Designing a minibinder against keratin-associated protein 9-1-like

The target is keratin-associated protein 9-1-like, from Obtectomera.

Target sequence: MEVSTVGDLSTVECYGPFCTAACDGVTNVCMSKCVGRSCEALCRSTSCVTFGMGTVSTSSCLGHACFANCTGEGCISLCEGTGCAAECHAIKCQAHCAGADCDSRCFGGLCKHTTSGKND

Starting binder: DLKSVTKKAKTKYGTASIASDKDKKNTYSGLVKLKLSKDERTYYFLSIDKNGKISIFDLNGMSAIPVDKNSKEAKKAIAVFKKAVKELQ

Structure prediction before any mutation:
């Protein structure tokens, strides 16, 4: 199947326990993804998305309208920026957002989410 | 430091938060929260380049997956995104 896209997507991925994947300072859309126990996916960009997959993994994005998501027991998603969103999907996961109009959601038993900044 | 001007738009289909790079005229990108049902929503990431070319990515599968822009959900996401772009202009 051919996929028709018109924007640039840069990807950084890591696999393994404690691995780190990071996007930083790019002008195009960047995806940072980690897979592994205690892995970390980081992104700092105007157009970035992050995904962490693993027990106690961390997914963090810094940027306007960025998106962070994670899965794995005890995982944490963090976003900071106007209009950013953070989600997590697992038992005891956490999702935290900071910024005007940011959004956070968690799905899983004993999960937590927080929102810091004004939401309408 | 982000060189951007941001805008939020709300519609019955969902909301968009977009940013525009001050150095790249007529380019926009942002996060669309599309409402699927009363308790369901999903996220798309969209961009428009200087030529008006649209890219759209589905964020549901722990990855950013390019989406056929002719699907019903993509058309709704594009409509929300375009409203935010128009309001920023």
């Amino acid at each position: 199947m051919e996929v028709s896209t018109v924007g640039d997507l840069s990807t950084v991925e890591c696999y393994g326990p404690f691995c780190t994947a990071a996007c930083d300072g790019v002008t195009n859309v960047c995806m940072s993804k980690c897979v592994g126990r205690s892995c970390e996916a980081l992104c700092r960009s105007t157009s970035c998305v992050t995904f962490g997959m693993g027990t106690v993994s961390t997914s963090s994005c810094l940027g306007h309208a960025c998106f962070a998501n994670c899965t794995g027991e005890g995982c944490i998603s963090l976003c900071e920026g106007t209009g950013c969103a953070a989600e997590c999907h697992a038992i005891k996961c956490q999702a935290h957002c900071a910024g005007a109009d940011c959004d956070s959601r968690c799905f899983g038993g004993l999960c937590k989410h927080t929102t810091s900044g004004k939401n309408d | 430091d982000l060189k951007s001007v941001t805008k939020k738009a709300k519609t019955k289909y969902g909301t968009a938060s977009i940013a525009s790079d001050k150095d790249k005229k007529n380019t926009y990108s942002g996060l669309v929260k599309l409402k699927l049902s009363k308790d369901e929503r999903t996220y798309y990431f969209l961009s428009i380049d200087k030529n008006g070319k649209i890219s759209i990515f589905d964020l549901n599968g722990m990855s950013a997956i390019p989406v056929d822009k002719n699907s019903k959900e993509a058309k709704k996401a594009i409509a929300v995104f375009k409203k935010a772009v128009k309001e920023l202009q």

All structures here are computed, and every effect on binding is a model's judgment of the predicted interface rather than a measurement.

Problem: Each variant is compared with its parent, the best design so far. The starting binder's loop residue Met62 rests against the target's Phe51, Met53, Asn69, Cys70 and Thr71, while Ile48, in strand 4, makes no lasting contact. What do I48P and M62G do together?

Solution: Predicted affinity decreases, so both are dropped. Gly62 keeps a backbone hydrogen bond to target Lys33 but loses the packing. The binder shifts, and its Lys8 and Arg41 lose their salt bridges. The missing methionine side chain, a strand distorted by proline, or both could be responsible.

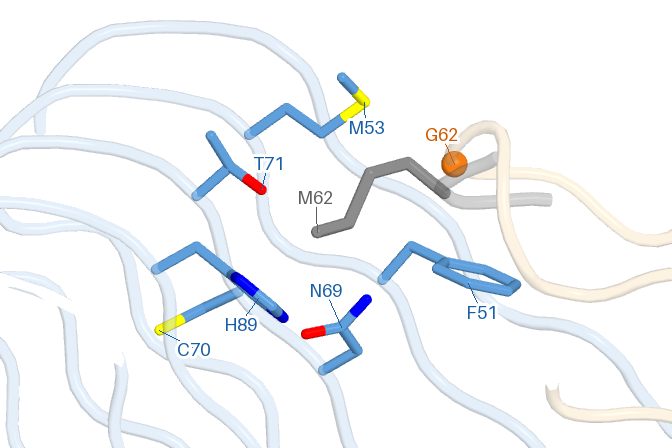
M62G, with the old side chain in gray, the new residue in orange and target residues, including Phe51, Met53 and Asn69, in blue. Dashes in these pictures mark polar contacts in a single prediction; the description keeps to bonds found in a majority of the models.

Problem: The binder's Phe45, in strand 4, lies against target Val29 and Ser47. How does F45L fare?

Solution: Predicted affinity increases, and this variant becomes the parent. Leu45 keeps the same partners, while binder Gly30 gains a backbone hydrogen bond to target Ser47 and binder Ala64 meets target Met31. A smaller hydrophobic side chain may let the surfaces settle closer.

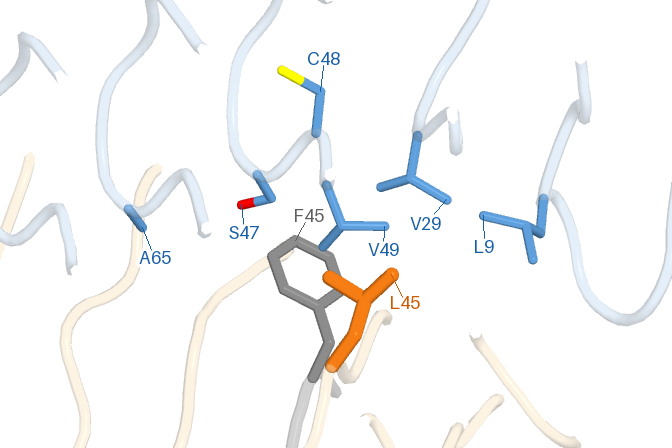
F45L among target Val29, Ser47 and Val49.

Problem: Also in strand 4, the binder's own Ser47 only grazes target Asp8. What follows from S47Y?

Solution: Predicted affinity is about the same, and serine stays. Tyr47 packs against target Asp8 and hydrogen-bonds to target Asn28, but these contacts may only repay the cost of displacing water from polar groups.

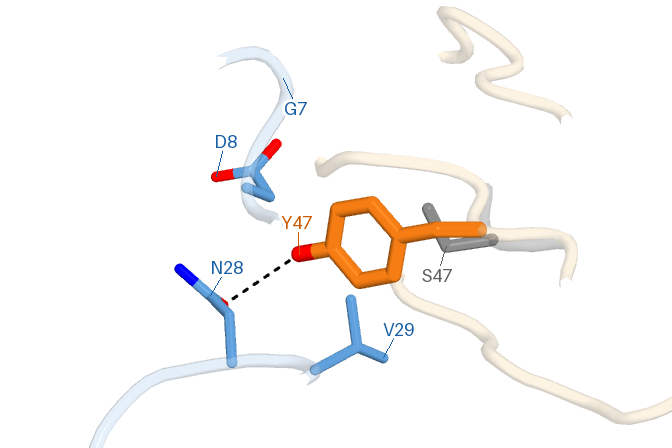
S47Y beside target Asp8 and Asn28.

Problem: Binder Tyr43, in strand 4, contacts target Phe67 and Ala85. What happens when Y43F removes its hydroxyl?

Solution: There is little change in predicted affinity, so the parent stands. Phe43 keeps both contacts and adds target Glu87, which also forms a salt bridge with binder Arg41. The hydroxyl appears dispensable when the ring remains.

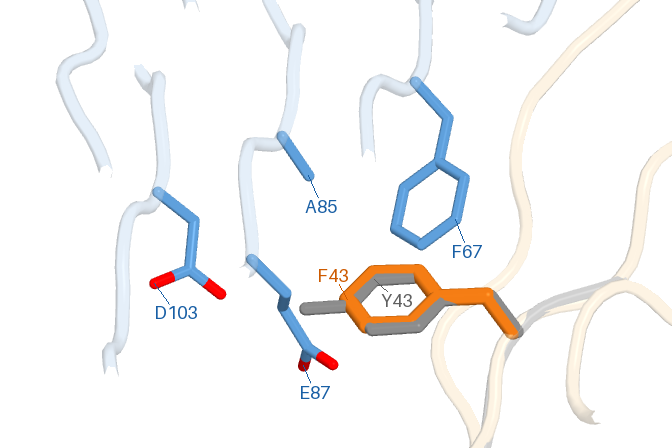
Y43F with target Phe67, Ala85, Glu87 and Asp103.

Problem: Binder Lys8, in strand 1, touches target Asp101, and binder Ser63, in a loop, brushes target Met31, Lys33 and Phe51. What is the effect of K8E with S63I?

Solution: The pair decreases predicted affinity and is discarded. Glu8 puts a negative charge beside Asp101, while Ile63 contacts Met31 and binder Ala64 loses that contact. Charge repulsion is a plausible cause, though neither mutation is tested alone.

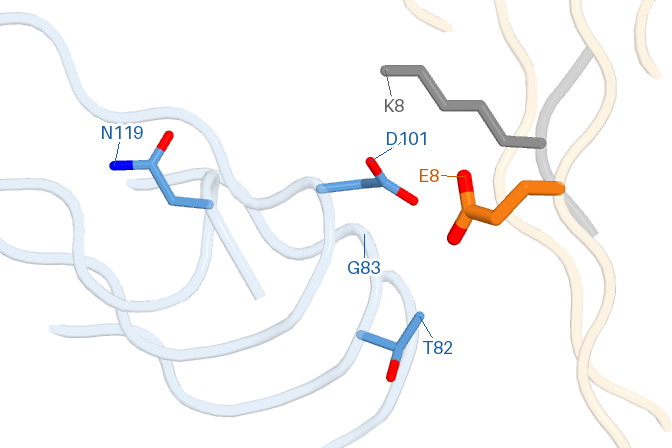
K8E near target Thr82, Gly83 and Asp101.

Problem: In the binder's strand 5, Phe57 sits against target Val6 and Leu9. What does F57A do?

Solution: Predicted affinity decreases, and phenylalanine is retained. Ala57 has no stable contact with the target, probably because a methyl group cannot reach the hydrophobic patch that the ring covers.

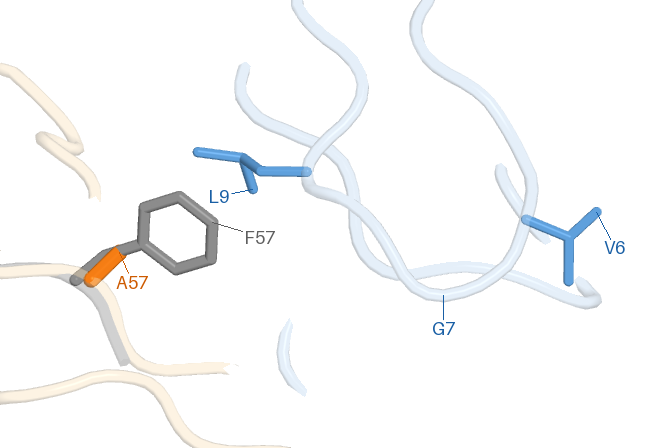
F57A opposite target Val6, Gly7 and Leu9.

Problem: The binder's loop residue Ala64 touches target Met31. How does the interface respond to A64E?

Solution: Predicted affinity decreases sharply, leaving the parent in place. Glu64 lies against target Leu9 and Met31. These nonpolar side chains likely shield its charge from water while offering nothing to pair with it.

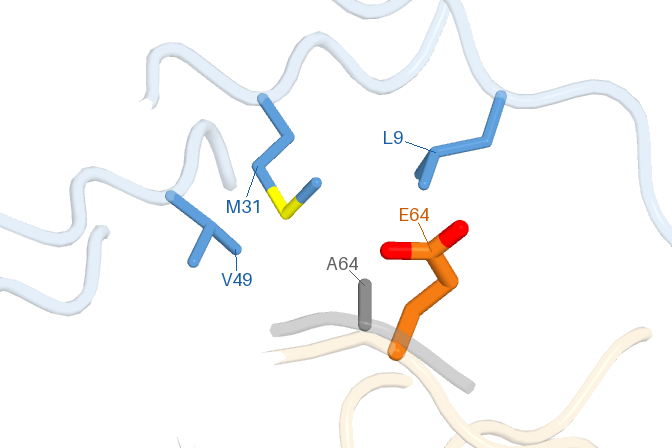
A64E with target Leu9, Met31 and Val49.

Problem: With binder Phe57 on target Val6 and Leu9, and binder Ala64 on target Met31, what comes of combining F57I and A64E?

Solution: The decrease in predicted affinity is again large, and neither is kept. Ile57 still reaches Val6 and Leu9, and Glu64 meets Leu9 and Met31. Binder Leu59 loses target Phe51, and binder Met62 loses its hydrogen bond to target Lys33. A64E alone causes a large drop, so isoleucine's share is unclear.

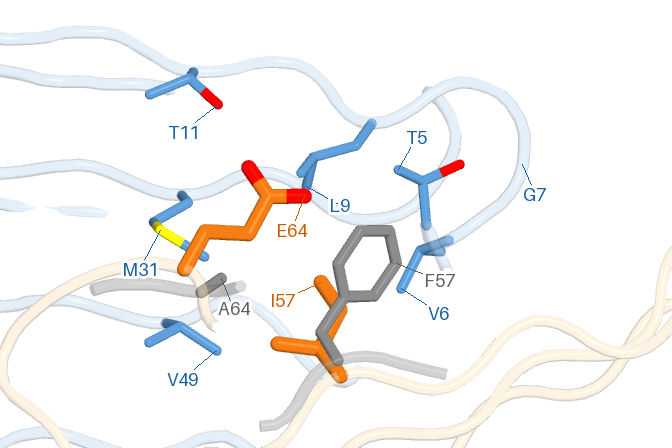
F57I and A64E around target Val6, Leu9 and Met31.

Problem: Binder Ser4, in strand 1, skims target Thr46 and His64, while binder Ser17, in strand 2, contacts target Gly83. What do S4H and S17T bring?

Solution: Together they increase predicted affinity, and both enter the parent. His4 hydrogen-bonds to Thr46, and Thr17, with its extra methyl, spreads across target Ala65, Thr82 and Gly83, although binder Ala64 loses target Met31. Either mutation, or both, may supply the gain.

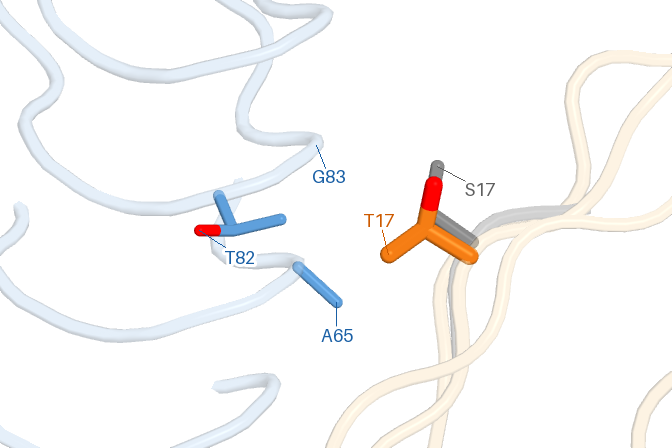
S17T beside target Ala65, Thr82 and Gly83.

Problem: In this parent, binder Phe57 leans on target Leu9. What does F57I do by itself?

Solution: It decreases predicted affinity and is set aside. Ile57 makes only glancing contact with target Leu9 and Val29. Taken with F57A, this suggests that the position needs the ring's reach and broad face as well as hydrophobicity.

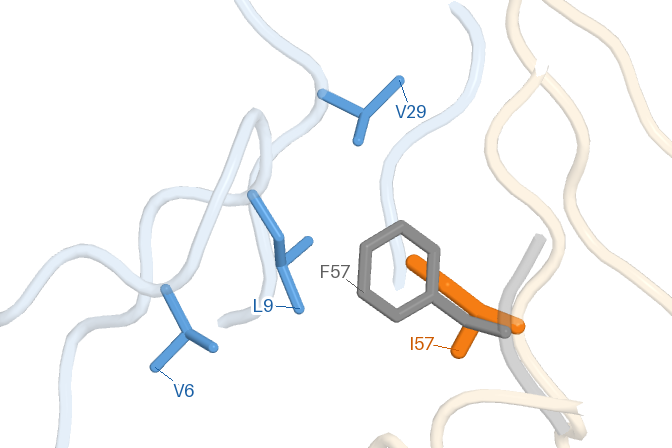
F57I with target Val6, Leu9 and Val29.

Problem: Lys24, in a binder loop, just reaches target Thr27. Does K24R make a difference?

Solution: Predicted affinity holds roughly steady, so lysine remains. Arg24 hydrogen-bonds to the backbone of target Thr27, but a bond from a flexible side chain in competition with water may be worth little.

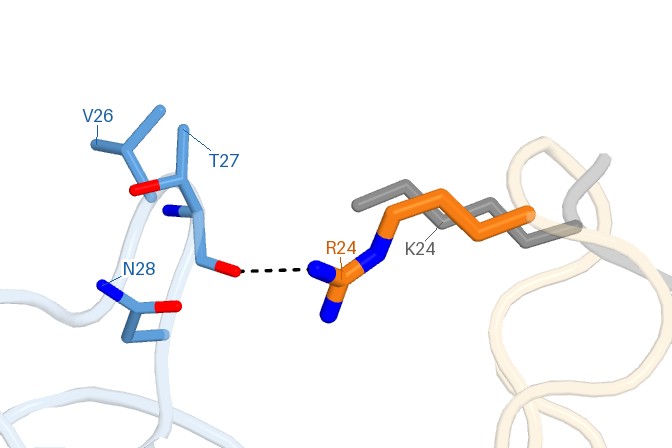
K24R near target Val26, Thr27 and Asn28.

Problem: The binder's own Thr27 is a loop residue with no persistent target contact. What about T27I?

Solution: Predicted affinity hardly moves, and the mutation is not adopted. Ile27 does not engage the target either, so its added hydrophobic surface presumably goes unused.

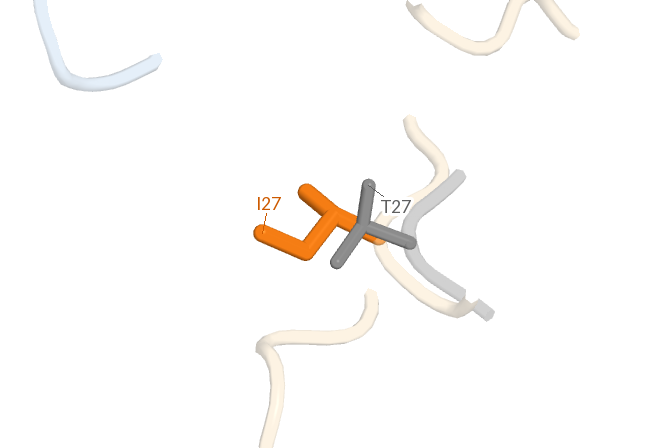
T27I, with no target residue near enough to show.

Problem: Binder His4, in strand 1, hydrogen-bonds to target Thr46. How does H4D compare?

Solution: The two are about level in predicted affinity, and histidine stays. Asp4 also bonds to Thr46, suggesting that quite different polar side chains can serve here.

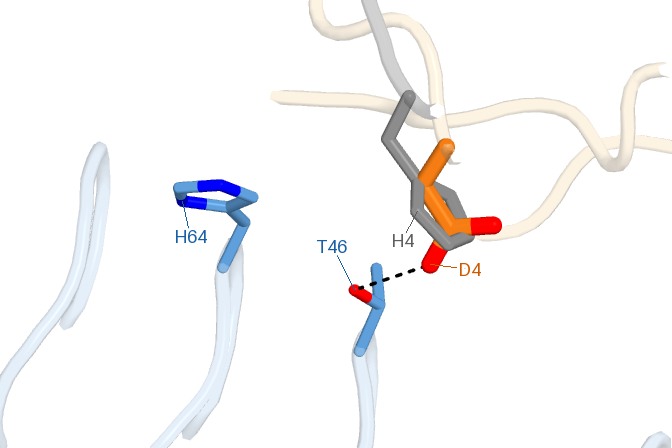
H4D beside target Thr46 and His64.

Problem: The binder's loop residue Leu59 nestles against target Val49 and Phe67. What results from L59E?

Solution: A steep decrease in predicted affinity rules it out. Glu59 keeps Phe67, loses Val49 and sits near the negative charge of target Glu87. Binder Met62 also loses target Cys70. Burying an acid near another acid probably outweighs a new hydrogen bond between binder Ser47 and target Asp8.

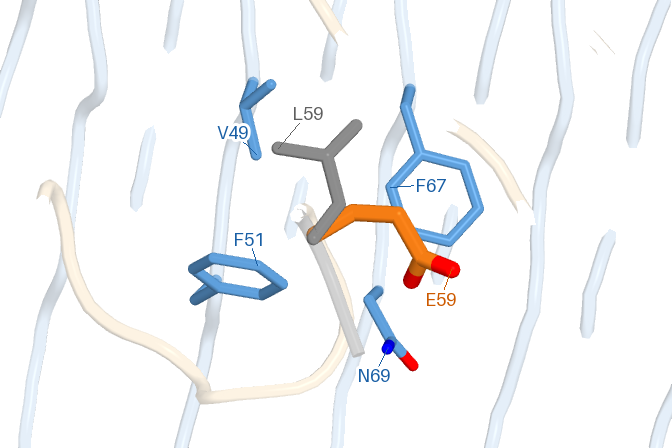
L59E among target Val49, Phe51 and Phe67.

Problem: Ser20, in the binder's strand 2, has no regular partner on the target. Does S20K make a difference?

Solution: Predicted affinity increases, and Lys20 is carried forward. It has no regular partner either, so the contacts do not explain the gain.

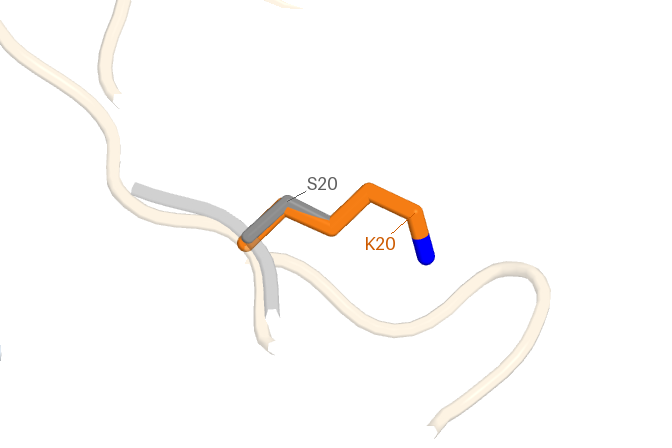
S20K, with no target residue close enough to appear.

Problem: Binder Leu31, in strand 3, touches target Ala65 and Phe67. Binder Tyr43, in strand 4, now packs against target Phe67, Ala85 and Glu87 and hydrogen-bonds to Asp103. What happens with L31E and Y43K?

Solution: Predicted affinity decreases greatly, and both are rejected. Each new residue retains only Phe67. Binder His4 and Ala19 gain contact with target His64, but binder Lys8 loses its salt bridge to target Asp101. Charged groups likely suit the nonpolar surface around Phe67 poorly, though the two mutations' effects cannot be separated.

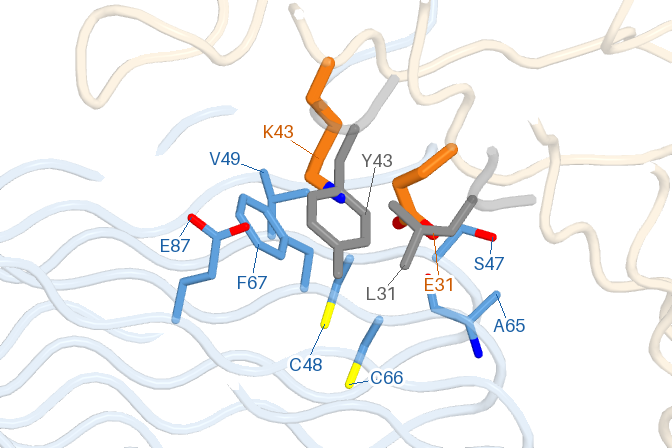
L31E and Y43K around target Ala65, Phe67 and Glu87.

Problem: Binder Ser29, in strand 3, hydrogen-bonds to target Ser47, and the binder's loop residue Ser63 lightly touches target Met31, Lys33 and Phe51. How do S29F and S63K fare?

Solution: This variant decreases predicted affinity, so the parent is kept. Phe29 trades the hydrogen bond for packing against target Val6 and Val29, Lys63 only brushes Phe51, and binder Thr17 loses target Ala65. The lost bond, the ring's bulk or the added charge could each contribute.

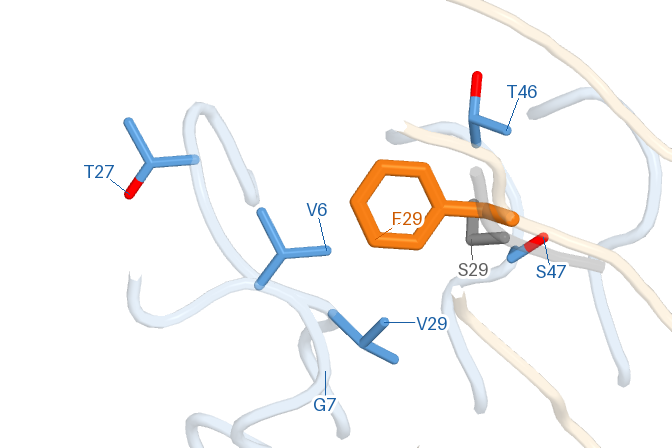
S29F with target Val6, Val29 and Ser47.

The best design overall carries F45L, S4H, S17T and S20K. Its predicted affinity is far higher than that of the starting binder, and its interface is modelled with confidence.

Final binder: DLKHVTKKAKTKYGTATIAKDKDKKNTYSGLVKLKLSKDERTYYLLSIDKNGKISIFDLNGMSAIPVDKNSKEAKKAIAVFKKAVKELQ

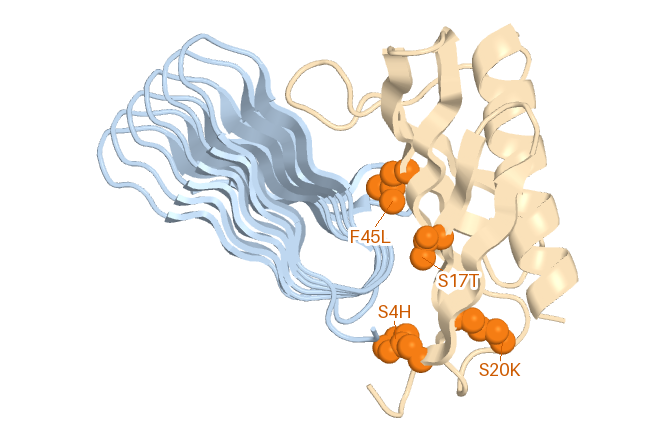
The final complex, with the target in pale blue, the binder in pale orange and side chains that differ from the start as orange spheres.

The predictions favor a binder that covers this target's nonpolar strand surface with well-fitted hydrophobic side chains. Binder Leu31, Tyr43 and Leu59 gather around target Phe67, with phenylalanine serving about equally at position 43. Binder Phe57 covers target Leu9, and binder Met62 reaches target Phe51 and Met53, although its contribution is never isolated. The preferred size depends on the site: leucine is favored over phenylalanine at 45, but phenylalanine over isoleucine or alanine at 57.

Around this core, the favored binder has Ser29 hydrogen-bonded to target Ser47, Lys8 paired with target Asp101, and Lys33 and Arg41 paired with target Asp103. It also has a hydrogen-bonding residue at 4 together with threonine at 17, and lysine at 20 for reasons that remain unclear.

Above all, the predictions argue against placing charges on the hydrophobic surface, as with glutamate at binder position 59 or 64, or the charged pair at 31 and 43. Extra peripheral hydrogen bonds from binder positions 24 and 47 bring no clear predicted benefit.